# Antibody substitutions against a VapC family toxin

A helical tryptophan, flanked by other hydrophobic side chains, marked the site on this target, a VapC family toxin from a type II toxin-antitoxin system of Alphaproteobacteria. The binder was an antibody Fv. All structures and binding outcomes here were computed, and none was measured.

Target sequence: MLLLDTCAVIWIAHGDPIRRPASGALTEPSRPDLAIFVSPMTAWEIAMLAAKNRISLSLNPEIWFDRFCALPGVTLARMPPSVLVASCSLPGSPPADPVDRILAATARAFGYTLVTRDRRLLDYGAEGHVRAMEC

Starting Fv: VH: EVQLQQSGAELVKPGASVKLSCTSSGFTSTRDLMQWVKQRPEEGLEWIGRINLDLLMAKYDPKFQGKATITVDTSSNTAYLQLNSLTSEDTALYYCTRMRRSRGIIRFYWGQGTLVTVSA VL: DIQMTQSPASLSASVGETVTITCRASGNIYKYLSWFQQKQGKSPQLLVYSASNLADGVPSRFSGSGSGTQYSLKINSLQPEDFGTYYCQHYYSGPWTFGGGTKLEIK

Predicted starting complex, target first:
């Protein structure tokens, strides 16, 4: 079960190629071992990027995010208060960015593998405190 | 078989805007990417940008930020390229192309090109 | 952003010769590279995708190779129909930039 960071969501939405196994989940959405999750924090990041003109959306960001989550094989991850609290006390050398911390805490809490190209998240994954893979 | 039909040639004045169209027919998929490519006379190909037909998210080469806007009308299977504040540097042949990726196979479908001439 | 440097810019060759065209990327593109042929007055046509896969209907005398930042298109036993302009394009990340092109002319 895979958890996308916001950059991976943007890469997918732009049509940029991504590496396996994340690419398989998008092309074969009926495979349960390739299930994709996205965080509610990605909706916030997408909206902020659109507001800053860093990405180009034709739709309202909320509607856009709902369409992404409606793609076959994509599920909105839960974000209970316990995950948010855990993000403040991650072991090892966690990233400083709050969204990266919440993603790591989400992945740890629900047993997801982070899918990212963010060097900070990949480095944290290499420490062994969360599963991460490069896409 | 997918076929792309582009709008006719344009003769426009400097400072004006133009909107080019590219209509797809045949078997199409919202998973395809629509792209626009510029080719000035006796020059190479320049990538302008693309749009994801499912999510309607566009990406541009920085050289075309503010110059070009890519949109889609999904009900008519038509992609558009709007070019603003035209100058002689915008005189070119403009291609649309549709990229399809399926299980590791890539196909490209090209329009015939639309000539835009910017002349005083 | 990744830039593509294509060489040579022009090339003269005779029918039956073998030629090689190269593209260098300014960063790793992980074999996300296509080669196109454009004949005078025509739209480009895909020859190779994913660095080394021939598109449907492309003769086996065409072959693509490379990895990382270095890629090549080889044309064995040139035929009269092979003369035209060749472009590489990466489709990895950021703008999907083209190489500057290689004009292949009859010697």
């Amino acid at each position: 079960m895979l958890l996308l960071d916001t950059c991976a969501v943007i890469w997918i939405a732009h049509g940029d190629p991504i590496r396996r196994p994340a690419s398989g989940a998008l092309t074969e959405p009926s495979r349960p071992d390739l299930a994709i999750f996205v965080s509610p924090m990605t909706a916030w990041e997408i909206a902020m990027l659109a507001a800053k003109n860093r990405i180009s959306l034709s739709l309202n960001p909320e509607i856009w995010f709902d369409r992404f989550c409606a793609l076959p094989g994509v599920t909105l991850a839960r974000m209970p208060p316990s995950v948010l609290v855990a993000s403040c006390s991650l072991p090892g050398s966690p990233p400083a960015d709050p969204v990266d911390r919440i993603l790591a805490a989400t992945a740890r809490a629900f047993g997801y593998t982070l899918v990212t190209r963010d060097r900070r998240l990949l480095d944290y994954g290499a420490e062994g405190h969360v599963r991460a893979m490069e896409c | 078989e997918v076929q792309l039909q582009q709008s006719g040639a344009e003769l426009v004045k400097p400072g004006a805007s133009v909107k080019l169209s590219c209509t797809s027919s045949g078997f199409t998929s919202t998973r395809d990417l629509m792209q626009w490519v510029k080719q000035r006379p006796e020059e190479g190909l320049e990538w302008i940008g693309r749009i994801n037909l499912d999510l309607l998210m566009a990406k541009y080469d920085p050289k075309f930020q503010g110059k070009a806007t890519i949109t889609v009308d999904t009900s008519s299977n038509t992609a558009y390229l709007q070019l603003n504040s035209l100058t002689s540097e915008d005189t070119a042949l403009y291609y649309c192309t549709r990229m399809r990726r399926s299980r590791g196979i890539i196909r490209f479908y090209w329009g015939q090109g639309t000539l835009v001439t910017v002349s005083a | 952003d990744i830039q593509m440097t294509q060489s040579p810019a022009s090339l003269s060759a005779s029918v039956g010769e073998t030629v090689t065209i190269t593209c260098r990327a300014s960063g790793n593109i992980y074999k996300y590279l296509s080669w196109f042929q454009q004949k005078q007055g025509k739209s480009p046509q895909l020859l190779v995708y994913s660095a080394s896969n021939l598109a449907d209907g492309v003769p086996s005398r065409f072959s693509g190779s490379g990895s990382g930042t270095q890629y090549s298109l080889k044309i064995n036993s040139l035929q009269p129909e092979d003369f035209g302009t060749y472009y590489c394009q990466h489709y990895y990340s950021g703008p999907w930039t083209f190489g500057g092109g290689t004009k292949l002319e009859i010697k």

Numbering ran sequentially along each chain, without an antibody scheme. In the starting model, heavy-chain L55 and M57 of CDR-H2 lay against that tryptophan, target W64. Heavy-chain L33 and R50 and light-chain Y32 and W96 met a second patch, target H14 to P17. Each variant was compared with its parent, the best design up to that point.

## Heavy-chain R101F

Heavy-chain R101F was predicted to diminish binding. The CDR-H3 arginine had hydrogen-bonded to the backbone of target G15, which a phenyl ring cannot do. That loss may have mattered, but the variant could not be placed reliably on the target.

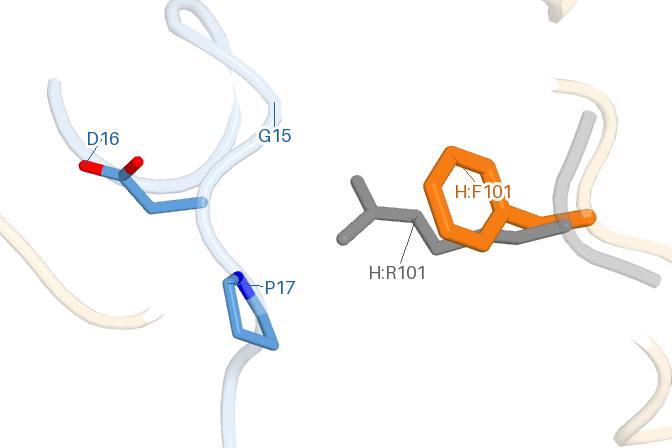
Heavy-chain R101F, overlaid on the parent's pose near target G15, D16 and P17, with the old side chain gray, the new one orange and target residues blue. Dashes in these pictures mark polar contacts in a single prediction; the description keeps to bonds found in a majority of the models.

## Heavy-chain R103V

Predicted binding was weaker with heavy-chain R103V. This CDR-H3 arginine had made no consistent contact, and the variant's placement was uncertain, so contacts did not explain the result.

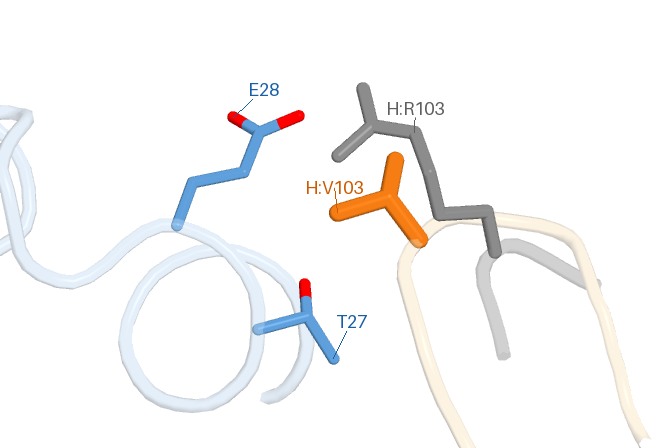
Heavy-chain R103V near target T27 and E28.

## Heavy-chain L33Y + light-chain S93D

Heavy-chain L33Y + light-chain S93D weakened predicted binding. The CDR-H1 leucine had rested on target G15, and the CDR-L3 serine had grazed target D16. An aspartate there might repel D16, but with two substitutions and no dependable model of the complex, the cause remained open.

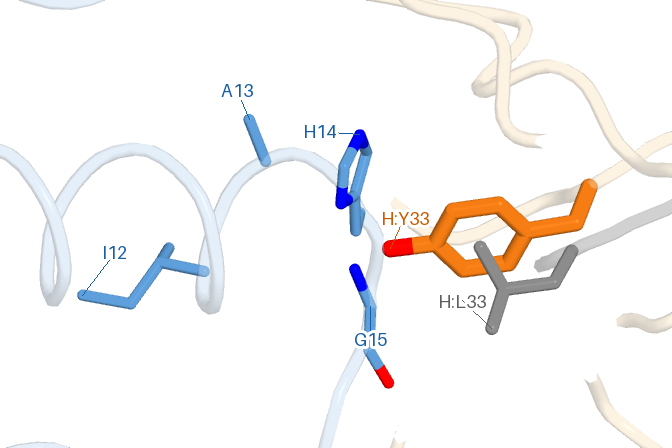
Heavy-chain L33Y beside target I12, A13, H14 and G15.

## Heavy-chain L33R + light-chain Y92E

Heavy-chain L33R + light-chain Y92E was predicted to reduce binding. Charges replaced both the leucine on target G15 and a CDR-L3 tyrosine that had leaned on and hydrogen-bonded to target R117. Lost packing was a plausible cause, although no trustworthy binding arrangement emerged.

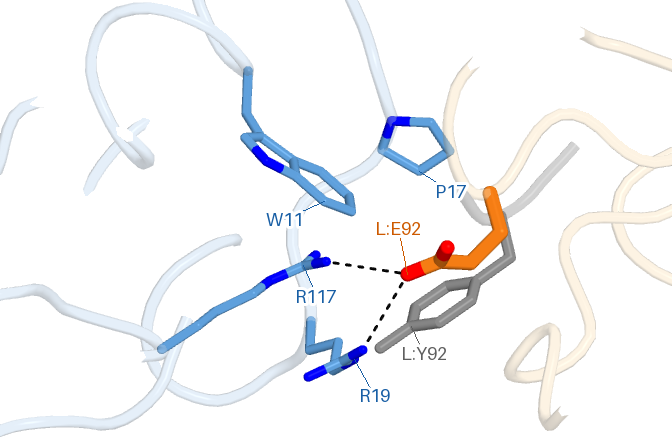
Light-chain Y92E with target W11, P17, R19 and R117.

## Heavy-chain L55R + L56V + light-chain Y91H

Predicted binding fell with heavy-chain L55R + L56V + light-chain Y91H. In the parent, heavy-chain L55 had nestled among target A13, W64, R67, F68 and L71. The backbone of heavy-chain L56 had hydrogen-bonded to target S58, and light-chain Y91 had skimmed target P17. The new contacts could not be established.

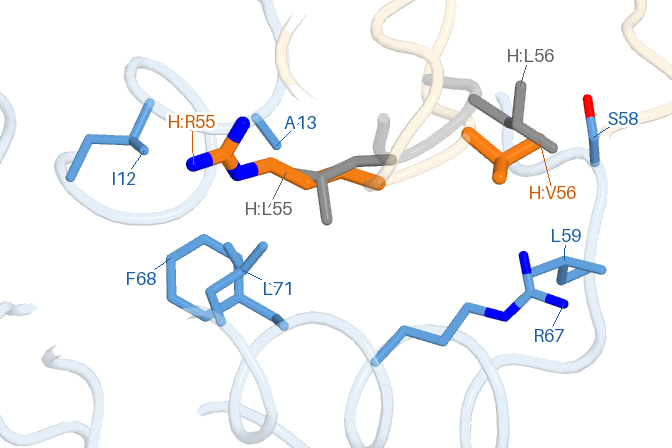
Heavy-chain L55R + L56V near target A13, S58, L59, R67, F68 and L71.

## Heavy-chain L55R

On its own, heavy-chain L55R gave weaker predicted binding. The complex was again poorly defined, but a positive charge would probably be unwelcome in a largely hydrophobic pocket bordered by target R67. The starting design remained the parent.

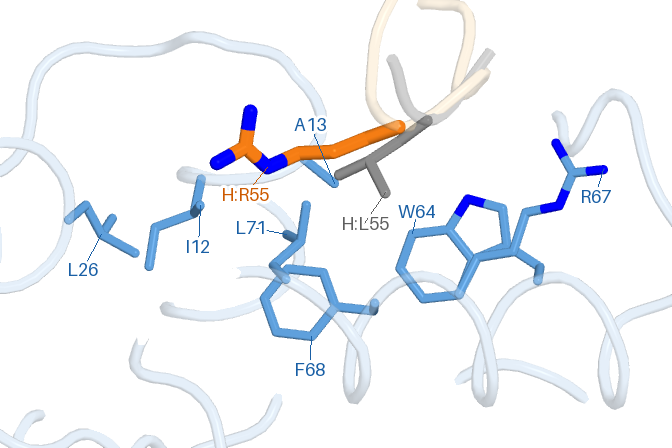
Heavy-chain L55R among target A13, W64, R67, F68 and L71.

## Heavy-chain S29Y + D54F

Heavy-chain S29Y + D54F was predicted to boost binding, and both substitutions were carried forward. In CDR-H2, F54 kept the backbone hydrogen bond to target R67 and laid its ring against target R67 and L71. Position 29 in CDR-H1 had no lasting contact before or after.

The ring was the likelier contributor, since it could cover leucine and the hydrocarbon stem of arginine, but it was not tested alone. Some contacts elsewhere were lost, including a backbone hydrogen bond between heavy-chain A58 and target S56.

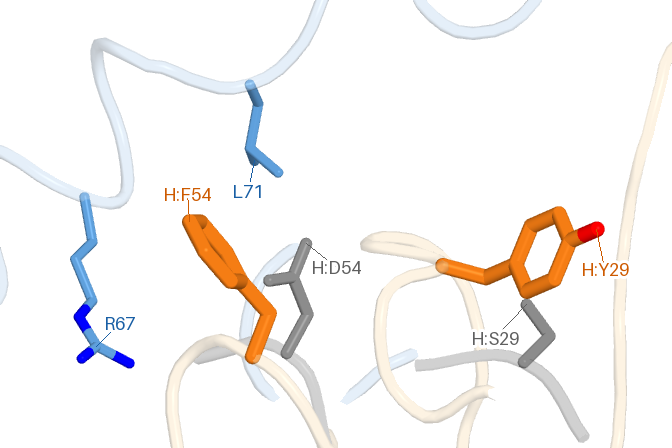
Heavy-chain S29Y + D54F with target R67 and L71.

## Heavy-chain L33F

Predicted binding was stronger with heavy-chain L33F, and this variant became the parent. Leucine had reached only target G15, whereas phenylalanine covered H14 as well. Glycine leaves its backbone exposed, which probably suited a flat ring. Light-chain G94 also gained a backbone hydrogen bond to target D16, while light-chain Y32 lost one to target I18. The earlier tyrosine at heavy-chain 33 had brought a hydroxyl and a second substitution, either of which might explain its different outcome.

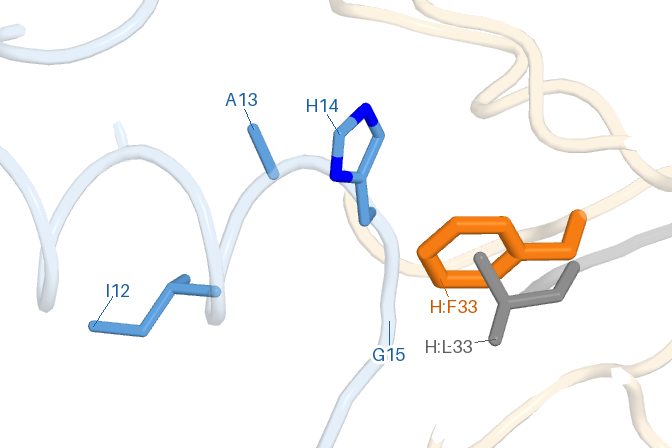
Heavy-chain L33F beside target I12, A13, H14 and G15.

## Heavy-chain R50Y + light-chain Y32H

Heavy-chain R50Y + light-chain Y32H made predicted binding much weaker. The new CDR-H2 tyrosine retained a hydrogen bond to the backbone of target H14 and packed against that residue, but the salt bridge to target D16 was gone. The CDR-L1 histidine still rested on target P17, so the missing charge pair was the more likely cause.

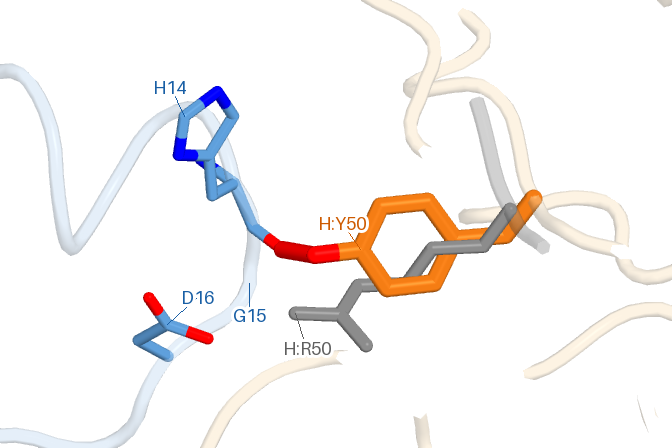
Heavy-chain R50Y with target H14, G15 and D16.

## Light-chain Y92F

Light-chain Y92F left predicted binding essentially unchanged and was not kept. Either ring lay against target P17, suggesting that the hydroxyl contributed little in this parent.

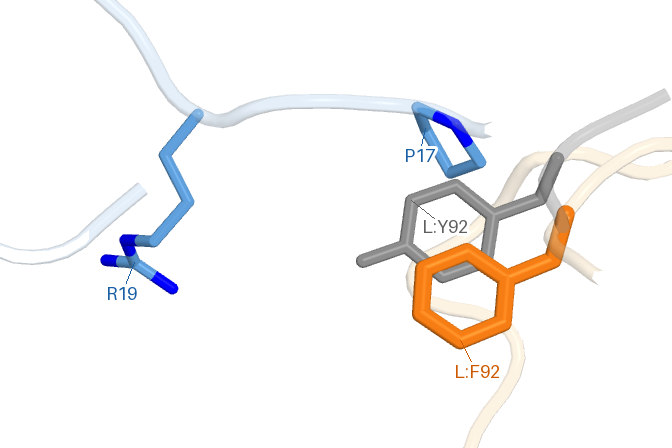
Light-chain Y92F near target P17 and R19.

## Heavy-chain L56D + light-chain Y32Q

Heavy-chain L56D + light-chain Y32Q was predicted to diminish binding. The leucine had packed against target S58 and L59; aspartate still hydrogen-bonded to S58 but packed only against L59. Glutamine gave up the tyrosine's contact with target P17, and light-chain W96 no longer rested on target G15. Reduced nonpolar contact at either patch could have been responsible.

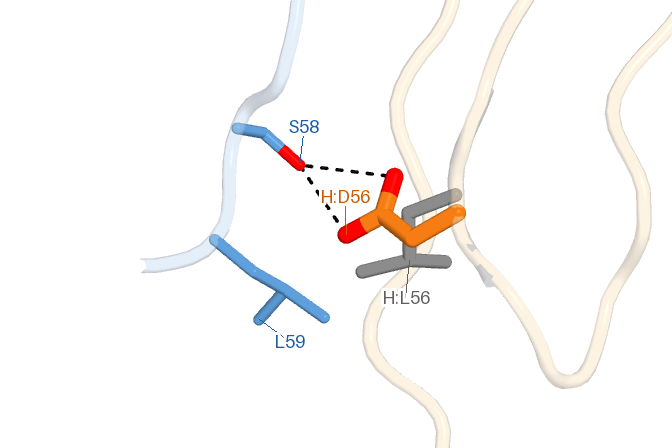
Heavy-chain L56D beside target S58 and L59.

## Heavy-chain R31N + R103G + light-chain S93R

Heavy-chain R31N + R103G + light-chain S93R strengthened predicted binding, and all three passed into the parent. Where the light-chain serine had only brushed target D16 and P17, arginine packed against W11 and D16. A long, positive side chain plausibly suited that aromatic and acidic pair, although no salt bridge was seen.

Heavy-chain N31 gave up the arginine's packing against target P29 and merely grazed L26, while heavy-chain 103 stayed peripheral. The contacts pointed to light-chain R93, but no variant isolated it.

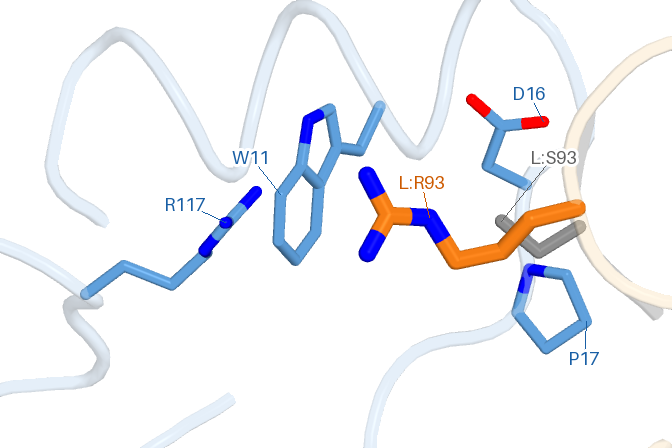
Light-chain S93R with target W11, D16, P17 and R117.

## Heavy-chain M99L + S102K + light-chain Y92F

Predicted binding held about level with heavy-chain M99L + S102K + light-chain Y92F, so the parent stayed. Neither CDR-H3 position consistently engaged the target before or after, and phenylalanine preserved the contact with target P17.

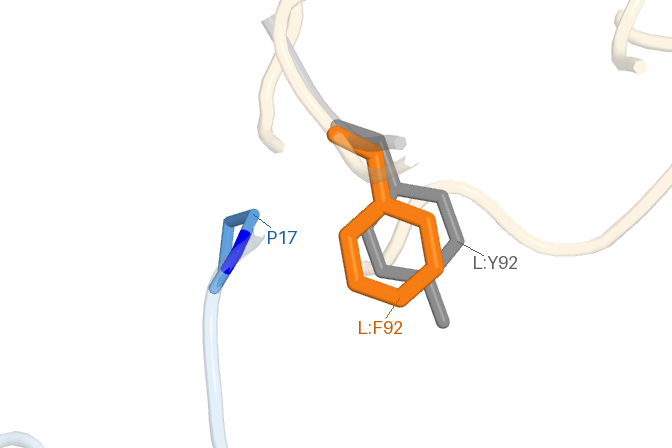
Light-chain Y92F beside target P17.

## Heavy-chain L55F + light-chain Y91R + R93N

Heavy-chain L55F + light-chain Y91R + R93N was predicted to diminish binding sharply. Phenylalanine occupied the leucine's pocket and also reached target L71, but lost the backbone hydrogen bond to target W64, perhaps because its bulk shifted the loop. Light-chain N93 gave up the packing against target W11 and D16, light-chain G94 lost its bond to D16, and light-chain 91 remained marginal. Either patch, or both, could have accounted for the drop.

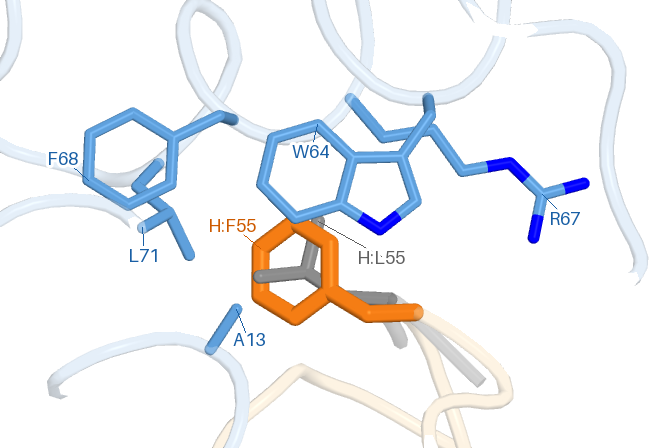
Heavy-chain L55F among target A13, W64, R67, F68 and L71.

## Heavy-chain S102K + light-chain Y92F

Heavy-chain S102K + light-chain Y92F made little difference to predicted binding, and neither was retained. Lysine, like serine, found no stable partner on the target, and the light-chain ring still met target P17.

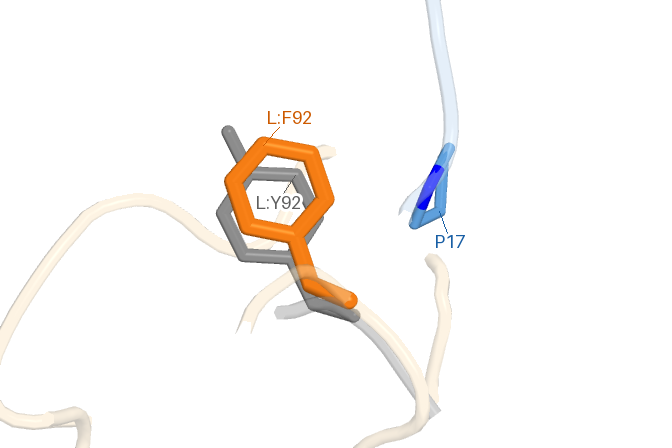
Light-chain Y92F with target P17.

## Heavy-chain F33L + R50F

Predicted binding was far weaker with heavy-chain F33L + R50F. The restored leucine touched target G15 but no longer H14. Heavy-chain F50 packed against both, yet lacked the arginine's hydrogen bond to the H14 backbone and its salt bridge to target D16. Light-chain G94 also lost its bond to D16. The variant reversed an earlier gain, and the loss of these polar contacts probably added to the cost.

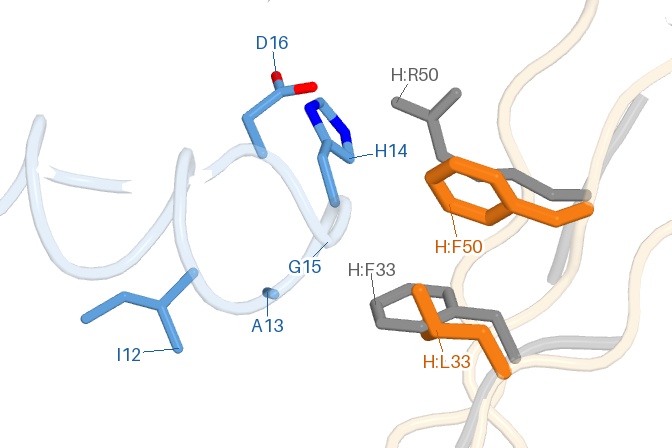
Heavy-chain F33L + R50F with target I12, A13, H14, G15 and D16.

## The final design

The best design carried heavy-chain S29Y + R31N + L33F + D54F + R103G and light-chain S93R. Its predicted binding was far stronger than that of the starting Fv, and its interface was modelled with confidence.

Final Fv: VH: EVQLQQSGAELVKPGASVKLSCTSSGFTYTNDFMQWVKQRPEEGLEWIGRINLFLLMAKYDPKFQGKATITVDTSSNTAYLQLNSLTSEDTALYYCTRMRRSGGIIRFYWGQGTLVTVSA VL: DIQMTQSPASLSASVGETVTITCRASGNIYKYLSWFQQKQGKSPQLLVYSASNLADGVPSRFSGSGSGTQYSLKINSLQPEDFGTYYCQHYYRGPWTFGGGTKLEIK

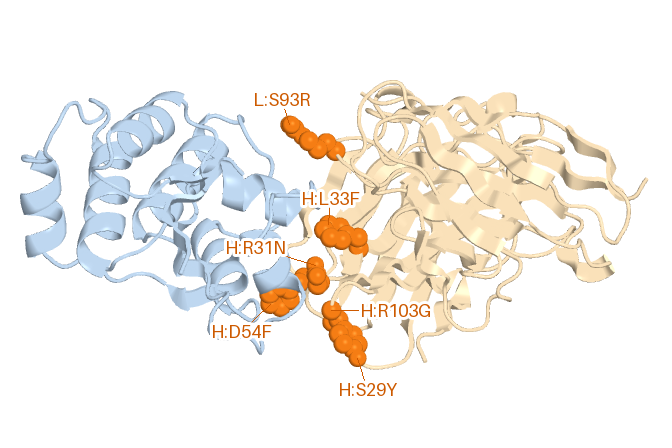
The final complex, with the target pale blue, the binder pale orange and side chains that differ from the start as orange spheres.

## What the predictions favored

Around target W64, R67, F68 and L71, the predictions favored a hydrophobic CDR-H2, with leucine at heavy-chain 55 and probably phenylalanine at 54. Heavy-chain L56 and M57 extended that surface onto target L59 and L57.

Along target H14 to P17, they favored rings combined with positive charge. Heavy-chain F33 covered H14 and G15, light-chain W96 met G15, and light-chain Y32 and either tyrosine or phenylalanine at 92 lay against P17. Heavy-chain R50 formed the salt bridge to target D16, and arginine at light-chain 93 appeared to suit the same region.

The clearest substitutions to avoid, each tested alone in the starting design, were heavy-chain L55R, R101F and R103V. Combined variants also argued against aromatic replacements for heavy-chain R50 and, less directly, against extra bulk at heavy-chain 55, an acid near target D16, or polar side chains in place of those covering target G15, P17 and L59.